The target was the VHS domain of Candida glabrata HSE1, a class E vacuolar protein-sorting machinery protein: ATDGKLRSDNWQYIIGVCDLVKEDPEDASQIVMEMIEKRLGQNDANVMLRSLALVVALAENCGSRLKQQVSSKHFTGILAQLLESGDVHMTVKKEIAKVVKQLSDSFKSDPSLKTMGDLNTRIRRKWPGLL

The starting antibody Fv, with its residues marked HC (heavy chain) or LC (light chain) and numbered sequentially along each, was: VH: QVQLQQSGPRLVRPSQTLSLTCAISGDSVTSSRIAWSWIRQSPSRGLEWLGRTQLRLKWANEYAVSVKSRITVNPDTSRNQFTLQLNSVTPEDTALYYCARIDYNDNTTYFDYWGQGTLVTVSS VL: QSALTQPASVSGSPGQSITISCTGTSSDGVDIDDVTWYQQHPDKAPKVLLYYVSKRPSGVSSRFSGSKSGNTASLTISGLQAEDQADYHCSSDASDDEFVFGGGTKLTVL

Predicted structure:
């Protein structure tokens, strides 16, 4: 379910998660984000890469409350922690930078989602080699 | 009902370390999406945010540039509290010190609970 | 280098409306879109009135309202009352994970 591959059966799963978030935006969004955060903390590159793909899919499809949690000080702080870690694989760090740029561009028309753009700017300043 | 109770000395001599403690009831220092801060207030500088600690994947600390070289904010999970240490104090560090909480669950940018305040004087 | 500028004092008579300004610049990393306003009575900790410029937490009187124009956020207090006499502070969650406070405004009710 959280494998991160976006095949046609994975899209049915993403739609189902988004339906739950739309029915109970506050609680369901928090539960989904806590699951993603736990998986990002496992320090397994494949799990982390799939979790990043899931974040993007959910943020682009599941409504404004999930976008707000993705672009929160809390979640962007977790991403920054991973970028600063000596234990995190470079492939994961490069994917974080890519995801942050992608979401920053997607969120830029909404001032309440500015935190992702702030992180993108910080990445370009502090870790310019991650592209 | 969250309550923040401060303790620590009210007089500190120049060049020494100022140490304050903020005990938490009604919440946990490890609570998800909650950050714990120190703020001070003086007539010459007004309110001044000093720094915070928060449990993300691991403990994260952020400090104001003005004090970054001298400050440490530490959680104490066994006592459910967090501390401020400010090294090499001068009379300019004389202020009313507050601890305060932010709850990021609503993506807020405000301190919703504050300690009672501790007036610390730095003087020989 | 981030700064929020407030007038040092303002005054008004009971029943009037008054406005307190909070001005920053985008070059200082200050985000006027996330300005928070606090009320502080003597010997008490600050209490939040508004956040994100104009949102009001539960329990805060509708007499307190907020707006922005350009790089200036404004707190408006309508129907001024004696108990509104206090210090008022603005703040912003500046870039690089710092909070910045304005210098504060002393409101005197005449």
């Amino acid at each position: 379910a959280t494998d991160g591959k976006l095949r046609s059966d994975n899209w049915q799963y993403i739609i189902g998660v988004c339906d739950l978030v739309k029915e109970d935006p506050e609680d369901a969004s928090q539960i989904v984000m806590e699951m993603i955060e736990k998986r990002l903390g496992q320090n397994d590159a494949n799990v982390m890469l799939r979790s990043l793909a899931l974040v993007v899919a959910l943020a682009e499809n599941c409504g404004s409350r999930l976008k707000q949690q993705v672009s929160s000080k809390h979640f962007t702080g977790i991403l920054a922690q991973l970028l600063e870690s000596g234990d995190v694989h470079m492939t994961v760090k490069k994917e974080i930078a890519k995801v942050v740029k992608q979401l920053s561009d997607s969120f830029k028309s909404d001032p309440s989602l500015k935190t992702m753009g702030d992180l993108n700017t910080r990445i370009r300043r502090k870790w310019p080699g991650l592209l | 009902q969250v309550q923040l109770q401060q303790s620590g000395p009210r007089l500190v001599r120049p060049s020494q370390t100022l140490s304050l403690t903020c005990a938490i009831s009604g919440d946990s220092v490890t609570s998800s999406r909650i950050a714990w801060s120190w703020i001070r207030q003086s007539p010459s500088r007004g309110l001044e945010w000093l720094g915070r600690t928060q449990l993300r994947l691991k403990w994260a600390n952020e400090y104001a540039v003005s004090v970054k070289s001298r400050i440490t904010v530490n959680p104490d999970t066994s006592r459910n509290q967090f501390t401020l240490q400010l090294n090499s104090v001068t009379p300019e560090d004389t202020a009313l010190y507050y601890c305060a909480r932010i709850d990021y669950n609503d993506n807020t940018t405000y301190f919703d609970y504050w300690g009672q305040g501790t007036l610390v004087t730095v003087s020989s | 280098q981030s700064a929020l500028t407030q007038p040092a004092s303002v005054s008004g008579s009971p029943g009037q409306s008054i406005t307190i300004s909070c001005t920053g610049t985008s070059s200082d990393g200050v985000d006027i879109d996330d300005v928070t306003w606090y009320q502080q009575h003597p010997d008490k900790a600050p209490k939040v009135l508004l956040y994100y410029v104009s949102k009001r937490p539960s329990g805060v009187s509708s007499r307190f309202s907020g707006s922005k124009s350009g790089n200036t956020a404004s707190l408006t207090i309508s129907g001024l009352q004696a108990e509104d006499q206090a210090d008022y502070h603005c703040s912003s969650d500046a870039s690089d994970d710092e909070f910045v406070f304005g210098g504060g405004t002393k409101l005197t009710v005449l």

All structures and binding outcomes came from computed predictions, not measurements.

The HC R33P mutation was predicted to spare affinity. In CDR-H1, proline gave up salt bridges to target E34 and E37 and a hydrogen bond to Q69, but still rested against H74. Those polar contacts seemed dispensable in this setting, and the starting design remained the current lead.

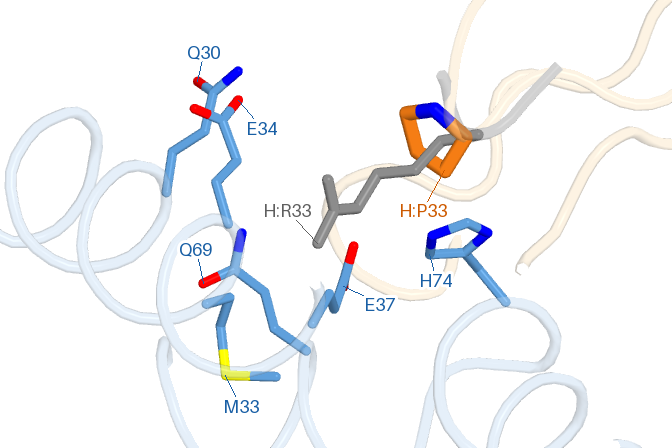
HC R33P near target E34, E37 and H74, with the old side chain gray, the new one orange and target residues blue. The close-ups each come from a single predicted structure, whose polar contacts are dashed; the text counts only contacts that most of the models share.

For predicted binding, HC A60Y with LC D31Q was harmful. The tyrosine only grazed target Q81, to which HC L57 and HC K58 lost their backbone hydrogen bonds. The neutral glutamine forfeited a salt bridge to target K114. Either loss could have mattered.

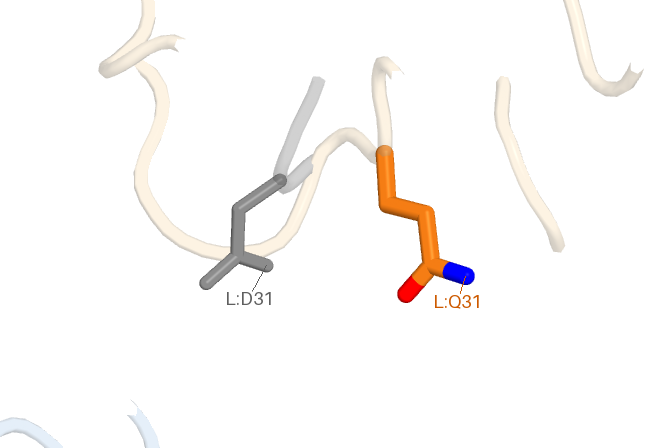
LC D31Q, with the old binder overlaid on the new pose and no target residue near enough to draw.

Bearing HC S32G/R33K, the binder was expected to bind with essentially unchanged strength. The glycine backbone hydrogen-bonded to target H74. Lysine kept the contacts with target Q69 and H74 but, despite its charge, reproduced neither of arginine's salt bridges.

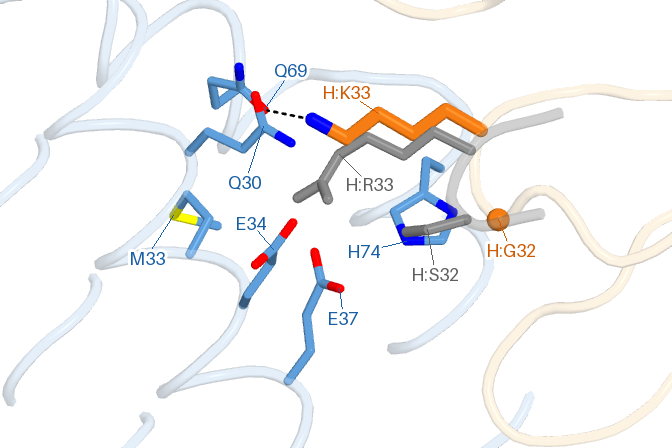
HC S32G/R33K near target E34, E37, Q69 and H74.

HC Q54L/L55Y/N105D/D106P against the current lead was a predicted tie. In CDR-H3, aspartate paired with target R65 and hydrogen-bonded to Q69, while proline lay against R65. In CDR-H2, neither new residue held a contact and a hydrogen bond to target H74 disappeared, perhaps offsetting the gains.

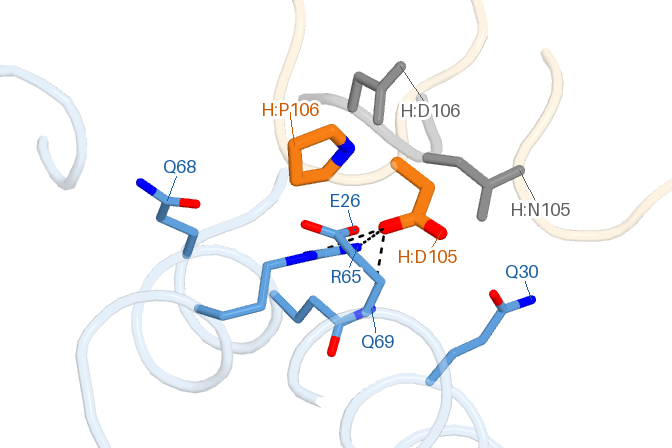
HC N105D/D106P near target E26, R65 and Q69.

With HC Q54L/N105D/D106P/T109I in place, modelled binding was slightly weaker than for the current lead. Leucine again removed the bond to target H74 and proline again met R65, but the aspartate now only brushed R65 and Q69, which may have left less compensation. The isoleucine found no lasting partner.

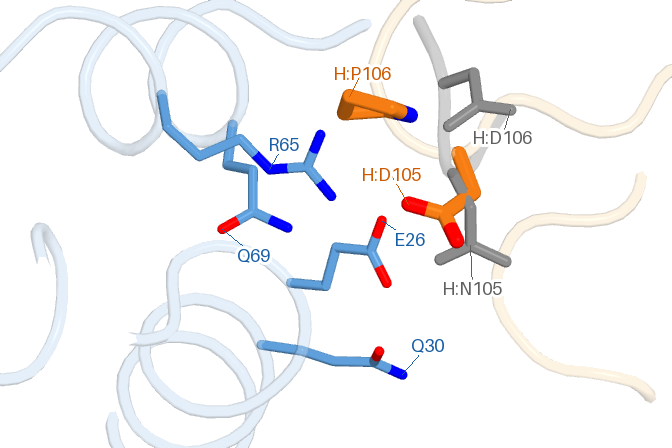
HC N105D/D106P near target E26, Q30, R65 and Q69.

The HC L57Y/K58Q/N105D and LC D31Q mutations were predicted to compromise affinity. Tyrosine covered the same nonpolar patch as leucine, at target G41, I78 and L82, but the backbone bonds to Q81 were lost. So was the salt bridge to target K114, and HC D105 sat near the like-charged target E26. No single cause could be separated out.

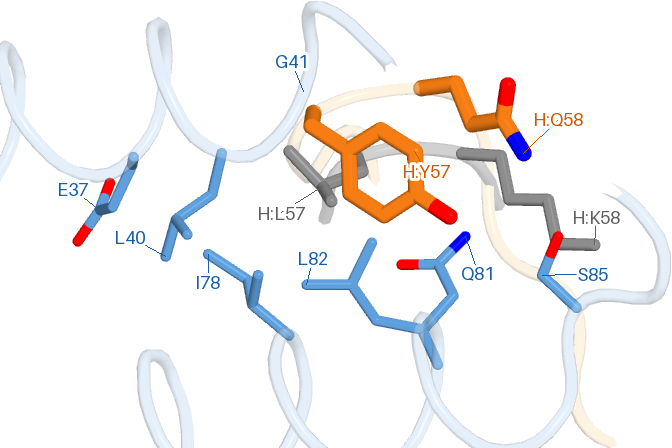
HC L57Y/K58Q near target G41, I78, Q81 and L82.

For computed binding, HC S32L was detrimental. Leucine pressed against target H74, which serine had scarcely reached, but hydrogen bonds from HC Q54 to that histidine and from HC N105 to target R65 vanished. The added bulk may have unsettled the neighboring loops.

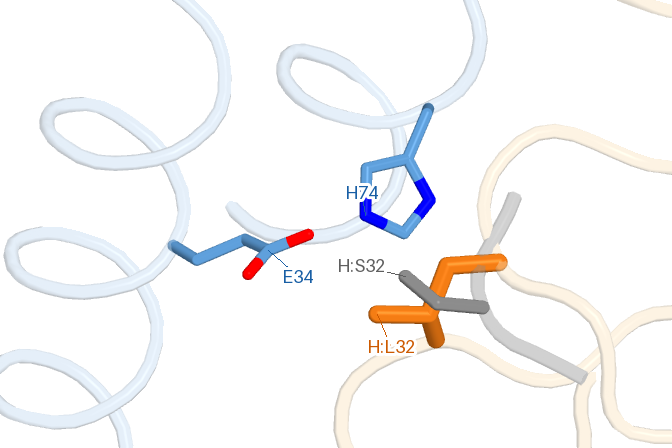
HC S32L near target E34 and H74.

Bearing HC Y104E, the binder was predicted to bind more strongly, and this mutant became the current lead. The CDR-H3 tyrosine had lain against target K73, whereas glutamate only skimmed K73 and H74. HC R56 gained a bond to the target K73 backbone, though other contacts were lost. The contacts did not clearly explain the gain; attraction between the new acid and the lysine was a plausible cause.

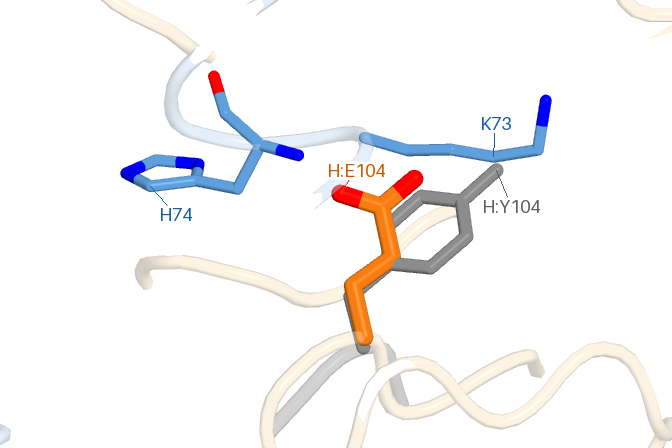
HC Y104E near target K73 and H74.

HC N107T with LC D33Y drew level with the current lead in predicted binding. Threonine traded contact with target S72 for Q68, S71 and S112. Tyrosine reached target P111, S112 and K114 from a previously idle position. The broader contact brought no evident benefit, and neither mutation was kept.

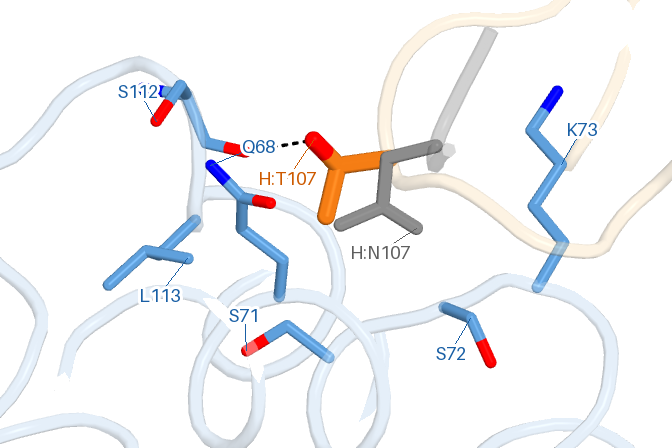
HC N107T near target Q68, S71, S72 and S112.

With HC W59S in place, computed binding was about the same, and the current lead stood. Both side chains lay at the fringe of target Q81, suggesting that the large CDR-H2 ring contributed little.

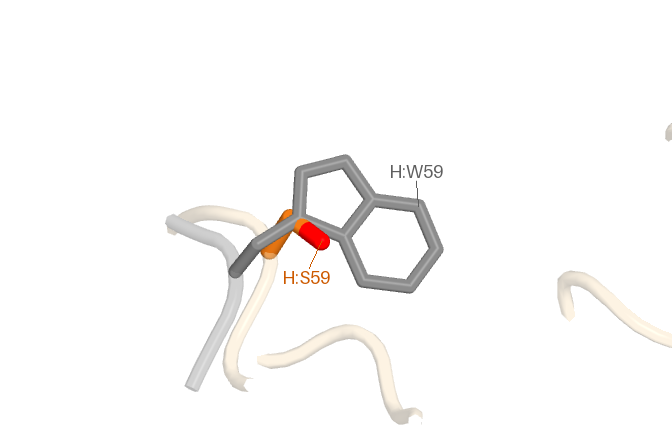
HC W59S, with no target residue near enough to draw.

The HC L55R/E104Y/T109V and LC D34S mutations lowered predicted affinity. Arginine, valine and serine made no lasting target contact. Tyrosine returned to target K73, and HC R56 lost its bond to that residue's backbone. This fitted a preference for glutamate at HC 104, although the other mutations may have contributed.

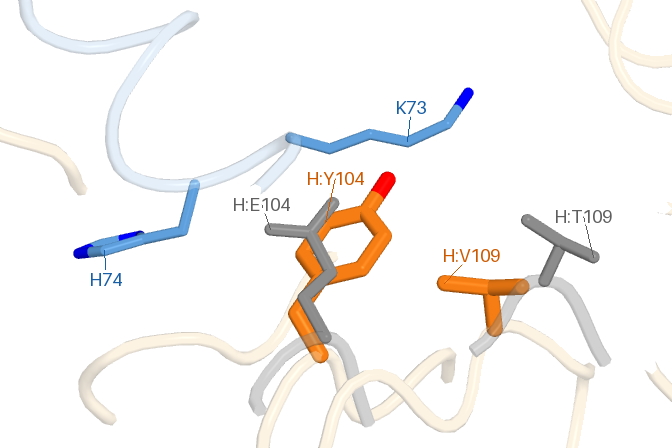
HC E104Y/T109V near target K73 and H74.

For predicted binding, HC R33L/L55H/D106H with LC D33I was severely harmful. Leucine lost the salt bridge to target E37, HC H106 lost the one to target R65, and HC H55 engaged nothing. Isoleucine's new contacts with target K114 and D118 apparently could not compensate. Since HC R33 had tolerated replacement earlier, the combination or the changed background may have been responsible.

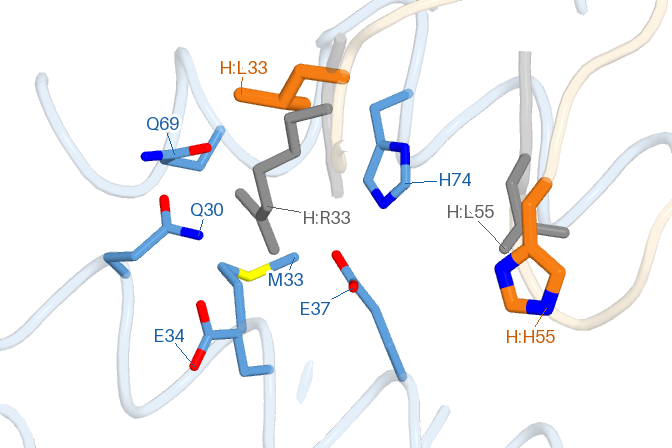
HC R33L/L55H near target E34, E37 and H74.

Bearing HC D106P and LC D31W, the binder was expected to bind more tightly, and it became the current lead. The CDR-H3 aspartate had paired with target R65 but lay near the acidic E26. Proline instead nestled against target R65, Q68 and Q69, plausibly relieving repulsion and stiffening the loop. Tryptophan held no contact, yet proline could not take sole credit, having appeared earlier in combinations that brought no gain.

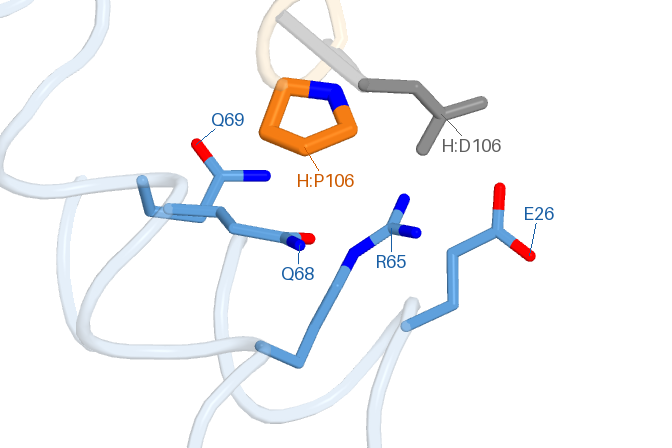
HC D106P near target E26, R65, Q68 and Q69.

Between HC R33N/R56Q/E104D/P106L and the current lead, the predicted advantage went to the lead. Asparagine surrendered the salt bridges to target E34 and E37, and glutamine lost the hydrogen bond to H74 and contact with Q81. Leucine kept only target R65 among proline's partners. These losses seemed to outweigh aspartate's new bond to the target K73 backbone.

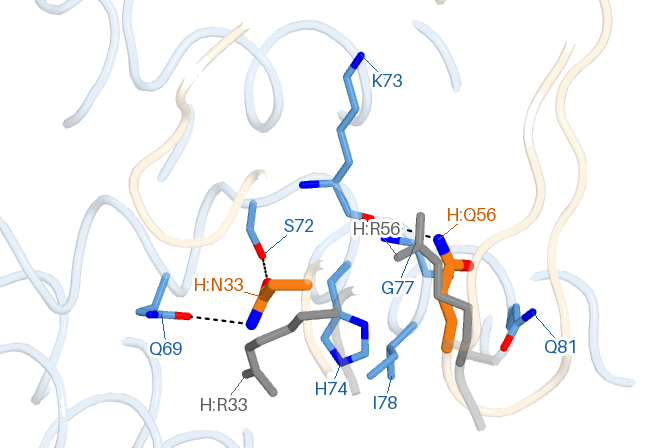
HC R33N/R56Q near target Q69, K73, H74 and Q81.

With HC L55Y/T109I and LC D34S/F99E in place, modelled binding was stronger, and this mutant became the current lead. Isoleucine now leaned on target K73, while HC E104 settled against target K73 and H74 and bonded to the histidine's backbone. Serine touched target K114 without the former salt bridge, and HC Y55 and LC E99 held no contact. A closer fit around target K73 was a possible explanation, though no mutation was tested alone.

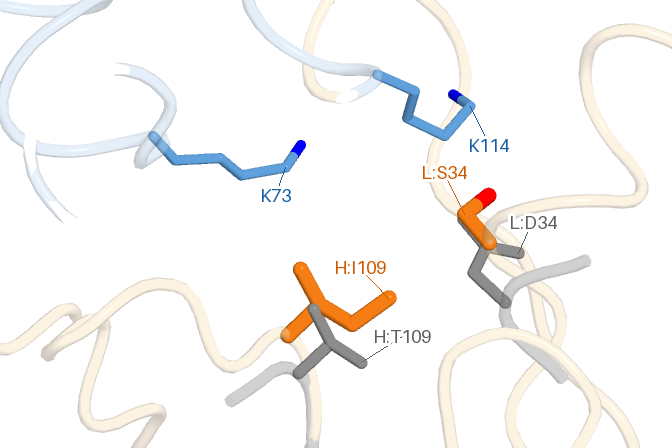
HC T109I and LC D34S near target K73 and K114.

The HC I34V/D103Y/E104Y/N105D mutations were predicted to compromise affinity greatly. The first two positions lacked target contact before and after, so any effect was presumably indirect. HC Y104 kept target K73 but lost H74. HC D105 exchanged a hydrogen bond to target Q69 for a salt bridge to R65, at the likely price of repulsion from E26.

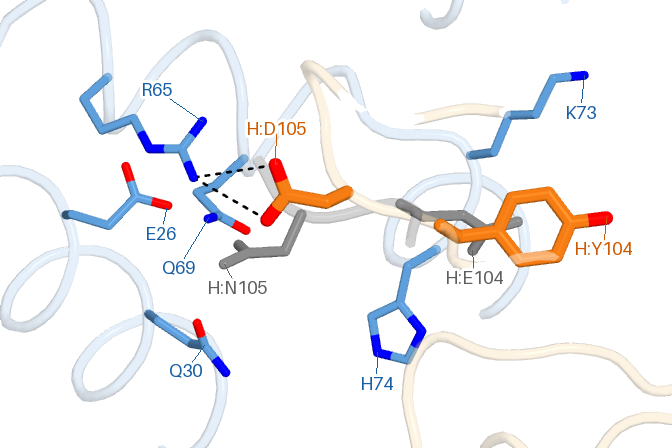
HC E104Y/N105D near target E26, R65, K73 and H74.

For computed binding, HC N105I/N107G was very damaging. Isoleucine touched target H74 but could not replace the amide's hydrogen bond to Q69, and glycine abandoned Q68, S72 and S112. HC R33 also lost its salt bridges, suggesting that the disturbance spread beyond CDR-H3.

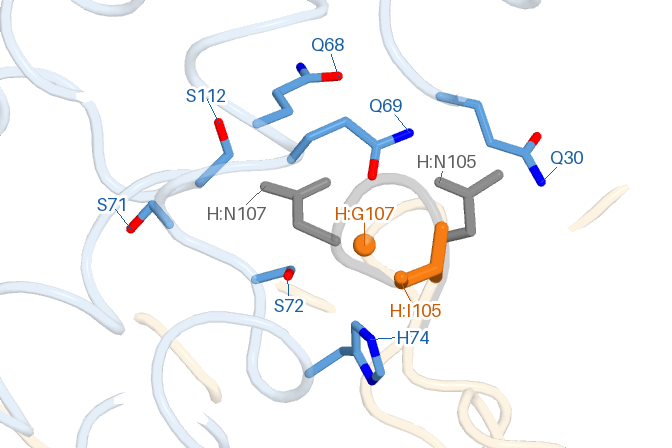
HC N105I/N107G near target Q68, Q69, S72, H74 and S112.

Bearing HC P106D and LC D93H, the binder was predicted to bind far less strongly. Aspartate regained the salt bridge to target R65 but put negative charge back beside E26. In CDR-L3, histidine hydrogen-bonded to target D118 in place of a salt bridge to K73. Both changes plausibly worsened the match of charges.

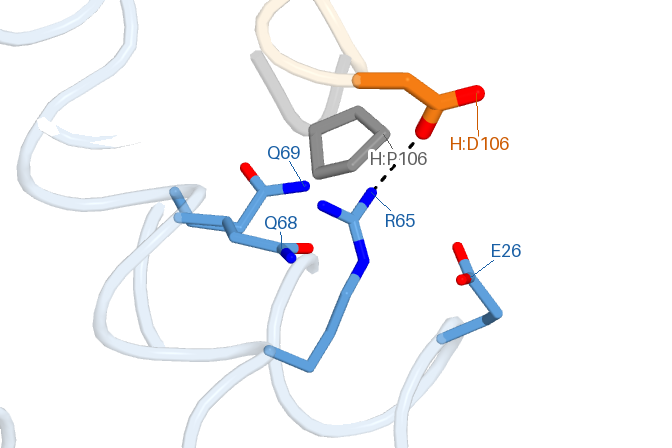
HC P106D near target E26, R65 and Q68.

Set against the current lead, HC R33K with LC S34D fell far behind in predicted binding. Lysine again missed target E34 and E37, while aspartate recovered the K114 salt bridge but approached the acidic D118. HC P106 also lost its hold on target R65 and Q68. Both introduced residues had been tolerated before, so their cost probably depended on context.

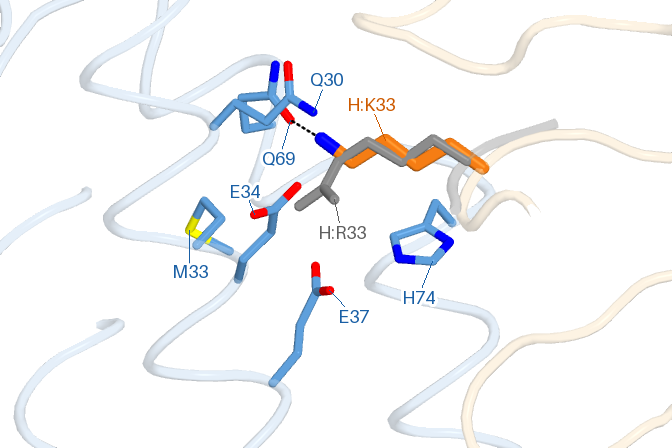
HC R33K near target E34, E37, Q69 and H74.

The best design overall carried HC L55Y/Y104E/D106P/T109I and LC D31W/D34S/F99E. Its interface was modelled with confidence, and it was predicted to bind far better than the starting design: VH: QVQLQQSGPRLVRPSQTLSLTCAISGDSVTSSRIAWSWIRQSPSRGLEWLGRTQYRLKWANEYAVSVKSRITVNPDTSRNQFTLQLNSVTPEDTALYYCARIDENPNTIYFDYWGQGTLVTVSS VL: QSALTQPASVSGSPGQSITISCTGTSSDGVWIDSVTWYQQHPDKAPKVLLYYVSKRPSGVSSRFSGSKSGNTASLTISGLQAEDQADYHCSSDASDDEEVFGGGTKLTVL

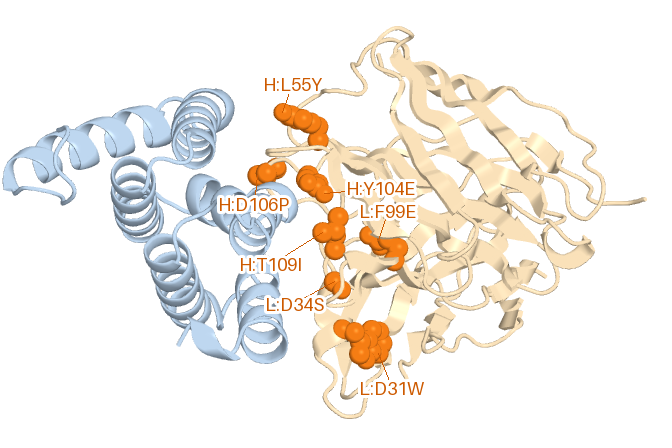
The final complex, with the target pale blue, the binder pale orange and the mutated side chains as orange spheres.

The predictions favored a binder that surrounded target K73 and H74 with acidic and nonpolar groups: glutamate at HC 104, the only improvement isolated by a single mutation, aspartates at LC 93 and LC 97, and isoleucine at HC 109. Along target R65, Q68, Q69 and S72 they favored neutral residues, with asparagine at HC 105, proline at HC 106 and a small polar side chain at HC 107. Arginine at HC 33 served target E34 and E37, though it was replaceable early on, and arginine at HC 56 lay along target H74 and G77. Leucine at HC 57 covered target I78 and L82, with the loop backbone bonded to Q81.

The predictions disfavored a bulky leucine at HC 32 and tyrosine at HC 104. On the weaker evidence of combined mutations, they also argued against placing acids near target E26 or D118, breaking the backbone bonds to Q81, or depriving K73 of an acidic partner.